# Minibinder substitutions against an AA1-like domain

The target is an AA1-like domain-containing protein from leotiomyceta.

Target sequence: MQYLTLLSTFAVIQGALAGGVSVFTGPNCTGKQTNVHFDSNSIVPSIPAFESYRENGYGAHGQRIQFWTQPGTGQQCGGEYLYDTWAYGGDYFQSRTCYDVGAHPDSRWLKARCIKTVAA

Starting binder: MTARERLEARLAALRRALEHAKIDLEIAKKMAAEGYPDEKPPGRSTNAEKIVKLEEEIRMLEEVLRRQ

Modelled complex:
């Protein structure tokens, strides 16, 4: 029952959590899916390597979500910054749109392993 | 995977990234209207700059594929 109690406490915390993404090992939301929850002003330090994601719960208004190539410690993700966007964007603005984290002009074809949220 | 197939897959990924940058530009406009300006870290492309760079790369890759 200790794990169930901890999961219940975690579930209450998740009820206050700012958002979520589904991440995928392949491009265009293909491959193995992992669901990730994130809070404001924090990191998700060790996510299985992913090439793409789809939003599945908006973060707090005014937060940026960043994607980084290596796992993190403390409040820092490791490796290279790949991409960032608003953690909140409105339902009719593509809350279900798939995004490839490494297919952009500054950092291509790399995978993400850490998510960081920061205030604008 | 052949060389042509790799180029075609890259072109598809660039086209998705272009649509992604356009979406981010629209979100940035909405956020700015709500008092949250879209300030990128120093040395990073703005969404508008990303769109221009992606359009150029797509055009160049399309030309390469046509000449094969």
């Amino acid at each position: 029952m200790q794990y169930l109690t901890l999961l219940s406490t975690f579930a209450v915390i998740q009820g206050a959590l700012a958002g979520g993404v589904s991440v995928f090992t392949g491009p265009n939301c293909t491959g193995k899916q992992t669901n990730v929850h994130f809070d404001s002003n924090s990191i998700v330090p060790s996510i299985p390597a992913f090439e793409s994601y789809r939003e599945n719960g908006y973060g707090a208004h005014g937060q940026r979500i960043q994607f980084w190539t290596q796992p993190g410690t403390g409040q820092q993700c490791g490796g290279e910054y790949l991409y960032d966007t608003w953690a909140y964007g409105g339902d009719y603005f593509q809350s279900r749109t798939c995004y490839d984290v490494g297919a952009h002009p500054d950092s291509r074809w790399l995978k993400a392993r850490c998510i960081k949220t920061v205030a604008a | 995977m052949t060389a042509r197939e790799r180029l075609e897959a890259r072109l598809a990924a660039l086209r998705r990234a272009l649509e992604h940058a356009k979406i981010d530009l629209e979100i940035a406009k909405k956020m700015a209207a709500e008092g949250y300006p879209d300030e990128k870290p120093p040395g990073r492309s703005t969404n508008a700059e990303k769109i221009v760079k992606l359009e150029e790369e797509i055009r160049m890759l399309e030309e390469v594929l046509r000449r094969q």

All structures and effects on binding here are computed predictions, not measurements.

## Mutant 1

Q: Are Ala17Glu, Ile23Val, Lys40Arg and Arg44Glu together a gain or a loss for binding?

A: A large predicted loss against the parent, the best design so far, which stays in place. No reliable complex emerges. Binder Arg44 lay against target Tyr81 and hydrogen-bonded to its backbone, while binder Ala17 touched target Ala103. Glutamate at either spot could be disruptive.

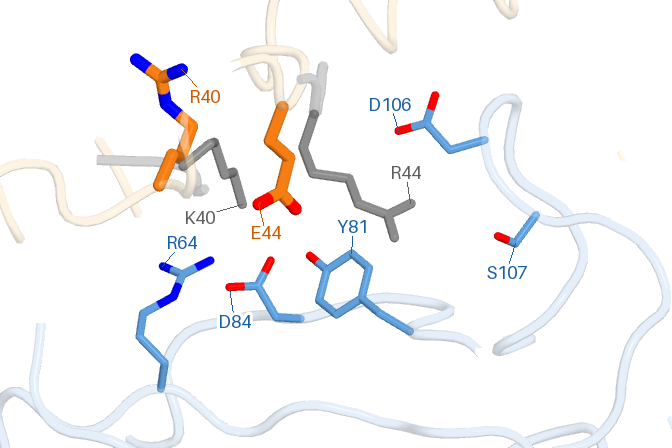
Arg44Glu and Lys40Arg overlaid on the parent's pose near target Arg64, Tyr81 and Asp84, with old side chains gray, new ones orange and target residues blue. Each close-up shows one of several predicted models, with close polar atoms joined by dashes; the text counts only contacts that most of the models share.

## Mutant 2

Q: Would Arg16Ala, Glu26Leu, Ile27Val and Arg44Leu be a step backward?

A: Yes, predicted binding worsens sharply, and the binder's placement becomes uncertain. Alanine cannot keep binder Arg16's salt bridge to target Asp100, and valine offers less surface to target Trp86 than binder Ile27 did. Either may contribute.

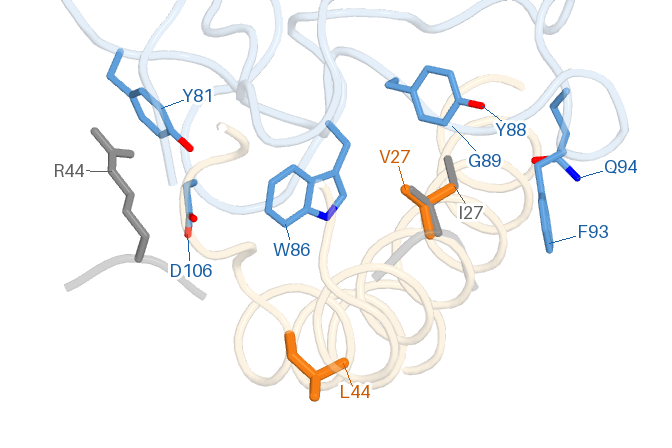
Ile27Val and Arg44Leu overlaid on the parent's pose near target Trp86 and Tyr81.

## Mutant 3

Q: Are Ala28Val, Tyr36Ala, Arg44His and Lys53Ile predicted to strengthen or weaken binding?

A: To weaken it greatly, with no dependable pose. Binder Tyr36 covered target His61, Gly62 and Trp86, so removing its ring plausibly leaves a gap, though the other substitutions may share the blame.

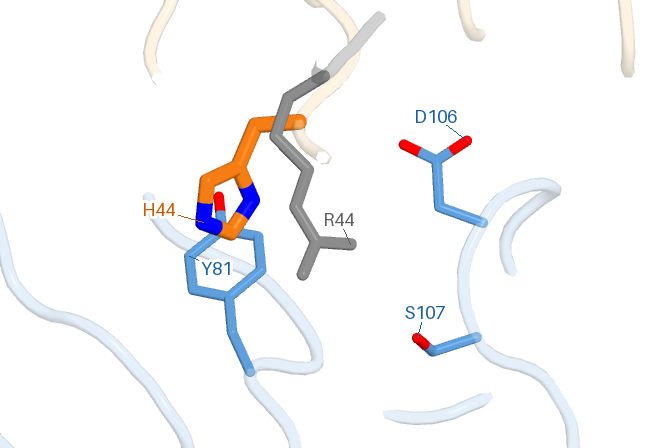
Arg44His overlaid on the parent's pose near target Tyr81 and Asp106.

## Mutant 4

Q: Do Glu19Ala and Ile23Gln weaken the interaction?

A: No, the modelled interaction tightens, and this mutant becomes the parent. Binder position 19 makes no lasting contact before or after. Binder Ile23 grazed target Tyr99, and glutamine also brushes target Tyr92 and Gln94. Such light contacts explain little, but elsewhere binder Asp24 gains a salt bridge to target Arg64 and binder Asp38 settles against target Trp86, so the benefit may be indirect.

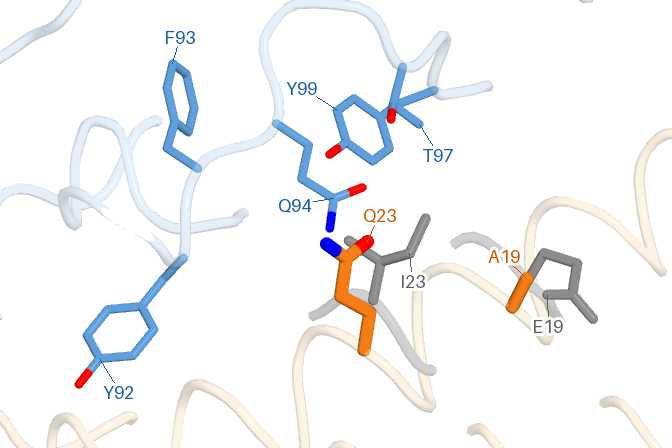
Ile23Gln and Glu19Ala with target Tyr92, Gln94 and Tyr99.

## Mutant 5

Q: Would you call Leu14Lys, Tyr36Met, Arg44His and Lys50Phe a gain or a loss?

A: A heavy predicted loss, leaving the docking unresolved. Lysine puts a charge where binder Leu14 met target Trp109, and binder position 36 again loses its ring beside target His61. Neither effect is isolated.

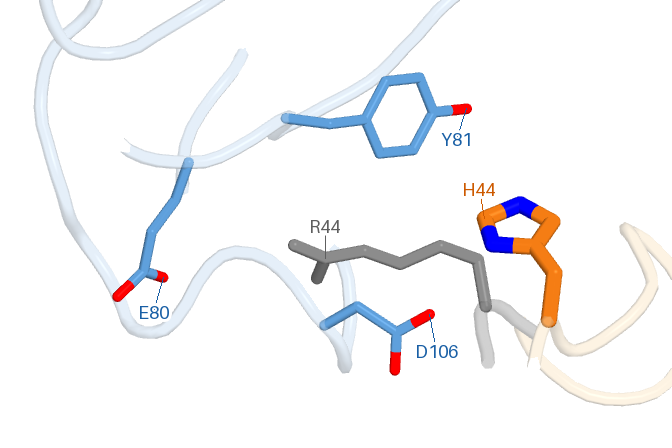
Arg44His overlaid on the parent's pose near target Glu80, Tyr81 and Asp106.

## Mutant 6

Q: Would Ile27Leu, Ala28Gly, Lys53Ala and Leu54Tyr set the binder back?

A: Yes, predicted binding falls steeply. Binder Leu27 still meets target Trp86 and Tyr92, and binder Tyr54 reaches target His104 as well as Pro105. But binder Lys53's salt bridge to target Asp106 disappears, and binder Leu14 and Ala17 lose contact with target Trp109 and Ala103. Glycine may also destabilize the first helix.

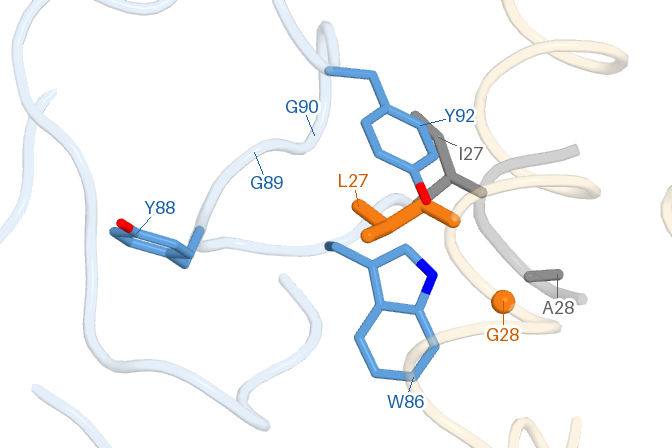
Ile27Leu and Ala28Gly near target Trp86 and Tyr92.

## Mutant 7

Q: Should Pro41Gly and Arg44Gly strengthen or weaken binding?

A: They are predicted to weaken it greatly. Both original loop residues rested on target Tyr81, and neither glycine holds a contact. The binder shifts, and its Asp38 loses a salt bridge to target Arg64. The glycines probably make the loop too flexible.

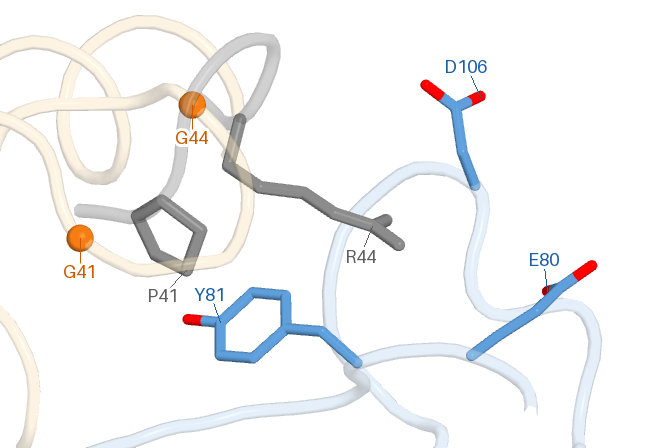
Arg44Gly and Pro41Gly near target Tyr81 and Asp106.

## Mutant 8

Q: Do Arg16Asn and Ala17Leu loosen the interaction?

A: Yes, severely in the prediction, which finds no convincing arrangement. Asparagine lacks the charge that paired binder Arg16 with target Asp100. Leucine may also crowd target Ala103 and His104, where binder Ala17 fitted.

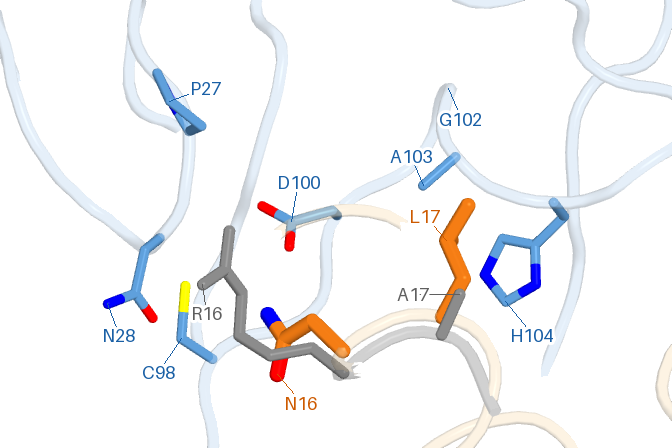
Arg16Asn and Ala17Leu overlaid on the parent's pose near target Asp100, Ala103 and His104.

## Mutant 9

Q: Is combining Ile27Leu, Asp38Val, Lys40Arg and Leu54Phe a gain or a loss?

A: A large predicted loss, with the binding mode in doubt. Valine cannot replace binder Asp38's salt bridge to target Arg64, and phenylalanine adds bulk where binder Leu54 met target Pro105. Their separate costs are unknown.

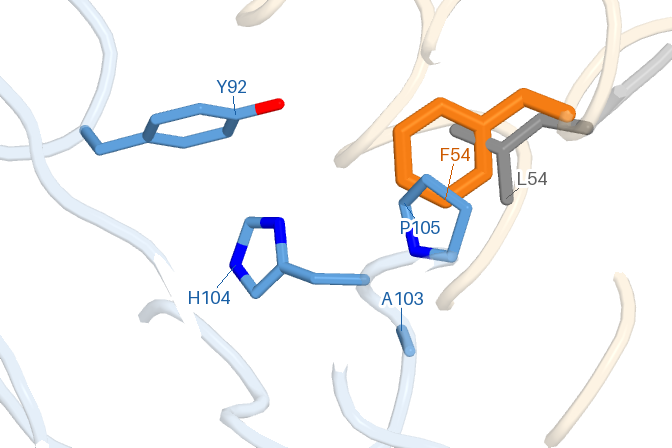
Leu54Phe with target His104 and Pro105.

## Mutant 10

Q: Would Arg16Glu and Asp38Leu be a step backward?

A: Yes, a long one for predicted binding, and no pose is trustworthy. Both substitutions remove salt-bridging charges: binder Arg16 paired with target Asp100, and binder Asp38 with target Arg64. Glutamate may even repel target Asp100.

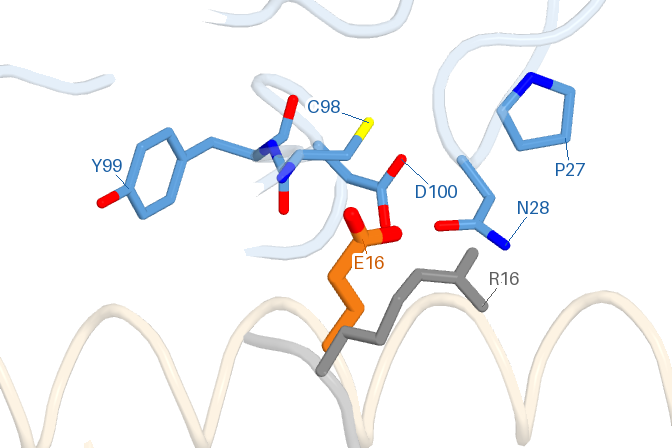
Arg16Glu overlaid on the parent's pose near target Asn28 and Asp100.

## Mutant 11

Q: Are Leu14Ile and Asp38Ser expected to strengthen or weaken binding?

A: To weaken it. Binder Ile14 keeps the contact with target Trp109, and binder Ser38 the one with target Trp86. However, serine gives up the salt bridge to target Arg64, and nearby binder Lys40 loses its own to target Asp84. This suggests the loop's charge pairs support each other.

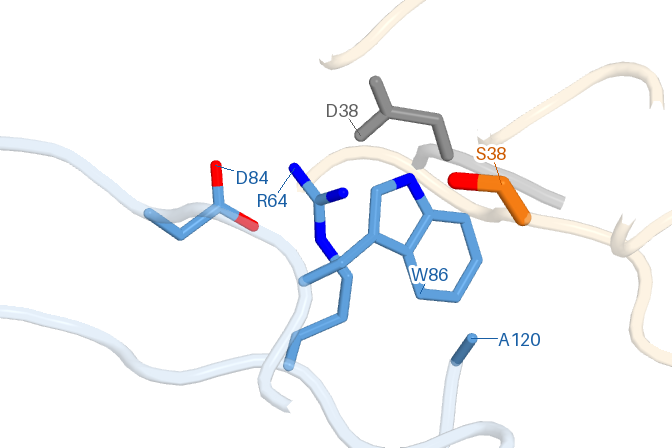
Asp38Ser with target Arg64, Asp84 and Trp86.

## Mutant 12

Q: Do Ile27Tyr, Tyr36Leu, Pro41Asp and Leu54Phe weaken the interaction?

A: Yes, it is predicted to weaken drastically, without a credible complex. Tyrosine may be too large for binder Ile27's place against target Trp86 and Tyr92. The binder's loop also loses the rings that met target His61 and Tyr81.

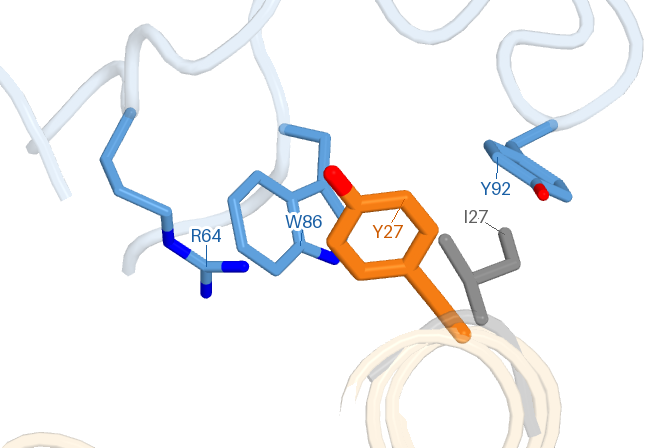
Ile27Tyr overlaid on the parent's pose near target Trp86 and Tyr92.

## Mutant 13

Q: Do Gln23Thr and Met31Glu amount to a gain or a loss?

A: A major predicted loss, and the binder has no clear position. Binder Gln23 touched the target only lightly, whereas binder Met31 nestled against target His61 and Trp86. Putting a charge against those rings is the likelier cause.

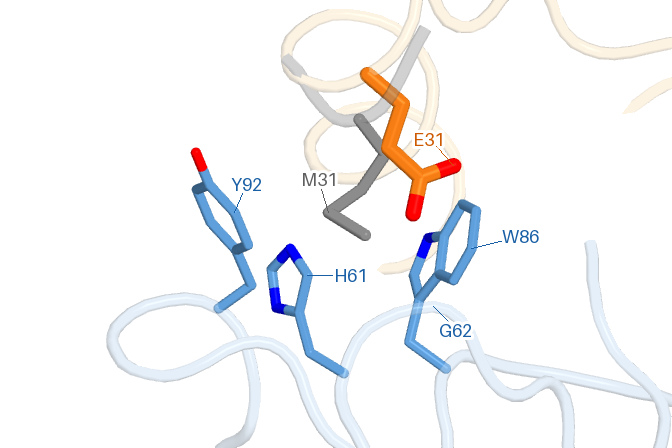
Met31Glu overlaid on the parent's pose near target His61 and Trp86.

## Mutant 14

Q: Would His20Gln, Met31Leu, Arg44Gly and Ser45Asp be a setback?

A: Yes, predicted binding is far poorer and the geometry unreliable. Binder Ser45 hydrogen-bonded to target Asp106, which another aspartate would probably repel. The ring of binder His20, which lay on target Tyr99, is also gone.

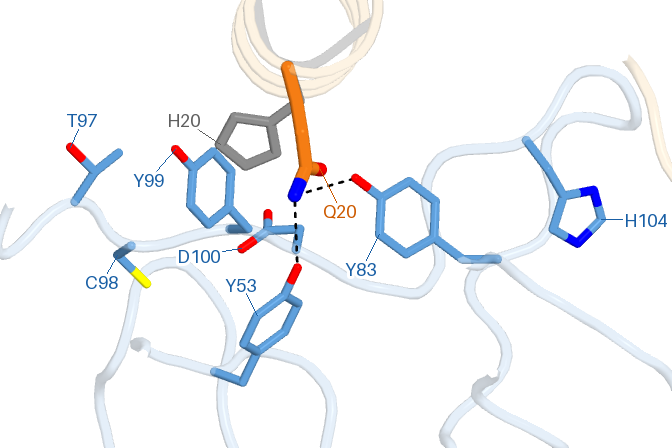
His20Gln with target Tyr83 and Tyr99.

## Mutant 15

Q: Are Arg44Pro and Lys50Arg predicted to strengthen or weaken binding?

A: To weaken it substantially, with no well-defined docking. Proline cannot reproduce binder Arg44's hydrogen bonds to the backbone of target Tyr81 and Asp106, and may distort the loop. Arginine keeps binder Lys50's charge but could fit differently beside target Pro105.

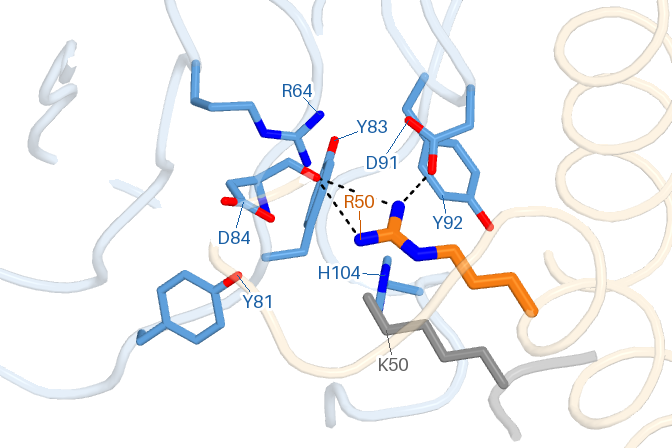
Lys50Arg with target Arg64, Asp84 and His104.

## Mutant 16

Q: Do Lys40Arg and Asn47Asp weaken the interaction?

A: No, the predicted interaction tightens, giving a new parent. Binder Arg40 keeps the salt bridge to target Asp84 and now lies against target Arg64. Binder Asn47 had no stable contact, but aspartate pairs with target Arg64 and hydrogen-bonds to target Trp86. The added negative charge plausibly offsets the neighboring arginines, though the substitutions are not tested separately.

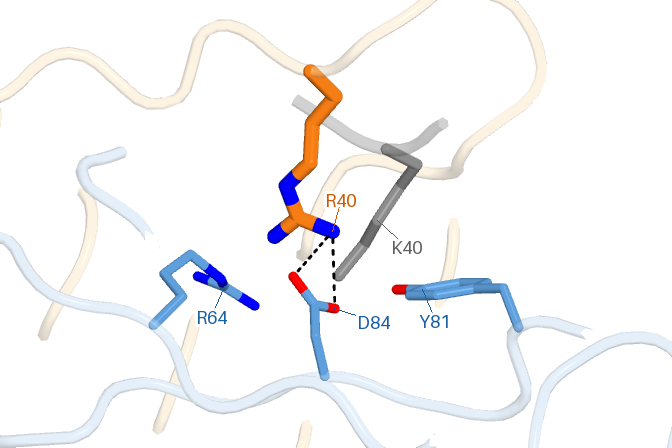
Lys40Arg with target Arg64, Tyr81 and Asp84.

## Mutant 17

Q: Is the mutant with Arg10Leu and Arg16Thr a gain or a loss?

A: A predicted loss. Binder Leu10 still meets target Trp109, but binder Ala13 and Leu14 no longer do. Binder Thr16 touches target Tyr99, giving up arginine's salt bridge to target Asp100 and hydrogen bond to the target Cys98 backbone. That end of the helix seems less well anchored.

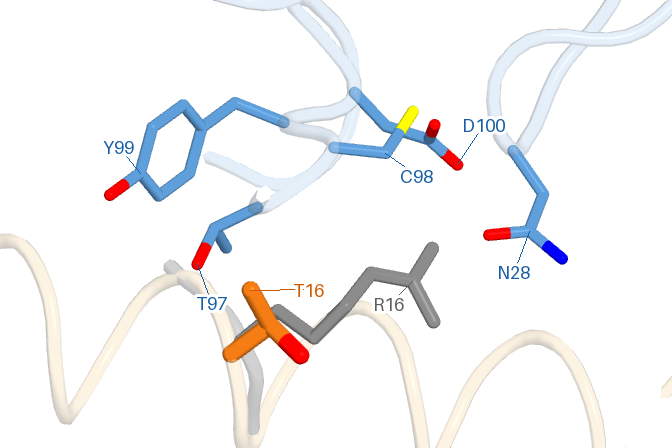
Arg16Thr with target Cys98, Tyr99 and Asp100.

## Mutant 18

Q: Would Glu39Val, Arg44Ala, Glu56Arg and Glu57Ala be a step backward?

A: No, a predicted step forward, and this mutant becomes the parent. Binder Val39 rests on target Ala120, which glutamate only grazed, and binder Pro37 joins it. Alanine keeps binder position 44 against target Tyr81, so arginine is dispensable in this setting. Binder position 56 stays out of contact, while Glu57Ala gives up hydrogen bonds to target Asp106 and Ser107. Better loop packing and less negative charge near target Asp106 may outweigh that loss.

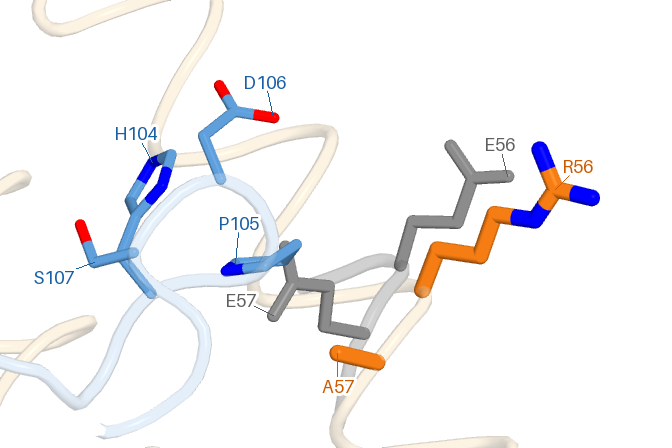
Glu57Ala and Glu56Arg with target Pro105, Asp106 and Ser107.

## Mutant 19

Q: Are Glu34Lys and Asp38Gly expected to strengthen or weaken binding?

A: To weaken it greatly, so the parent stays. Lysine loses binder Glu34's hydrogen bond to target His61, and glycine loses binder Asp38's salt bridge to target Arg64. Binder Val39 also leaves target Ala120, suggesting a looser loop.

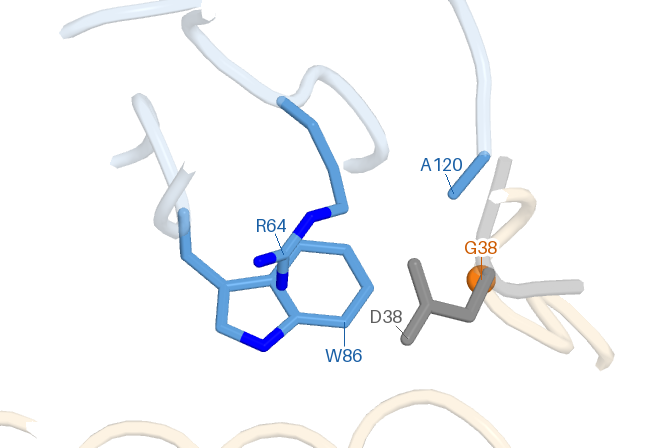
Asp38Gly with target Arg64, Trp86 and Ala120.

## What the target wants

Mutant 18 is the best design overall, with a confidently modelled interface and far better predicted binding than the start. It carries Glu19Ala, Ile23Gln, Glu39Val, Lys40Arg, Arg44Ala, Asn47Asp, Glu56Arg and Glu57Ala.

Final binder: MTARERLEARLAALRRALAHAKQDLEIAKKMAAEGYPDVRPPGASTDAEKIVKLERAIRMLEEVLRRQ

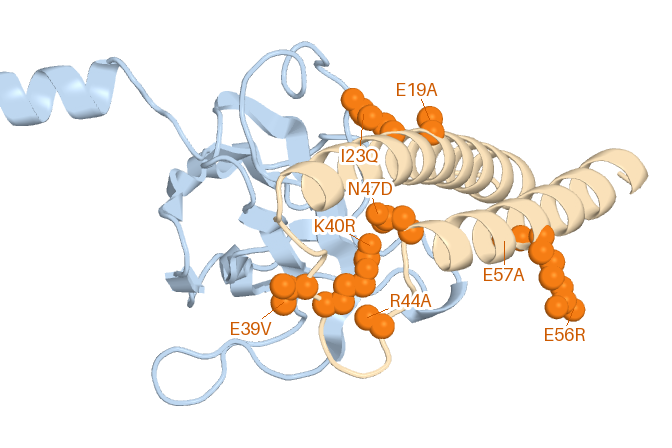
The whole final complex, with the target pale blue, the binder pale orange and side chains that differ from the start as orange spheres.

Because substitutions always come in groups, preferences at single positions are inferences. On the binder's first helix, the predictions favor Arg16 facing target Asp100, Leu14 against target Trp109, and nonpolar Ile27 and Met31 against target Trp86. Polar binder His20 and Asp24 hydrogen-bond to target Thr85, and binder Glu34 to target His61.

In the loop and second helix, they favor complementary charges: binder Asp38 and Asp47 for target Arg64, binder Arg40 and Lys50 for target Asp84, and binder Lys53 for target Asp106. Binder Tyr36, Val39, Pro41 and Leu54 supply aromatic or nonpolar packing on target His61, Ala120, Tyr81 and Pro105, respectively.

The predictions disfavor replacing binder Arg16, Tyr36 or Asp38, since every mutant that does so fares worse. They also argue against loop glycines, a charge at binder position 14 or 31, and bulky aromatics at binder position 27 or 54.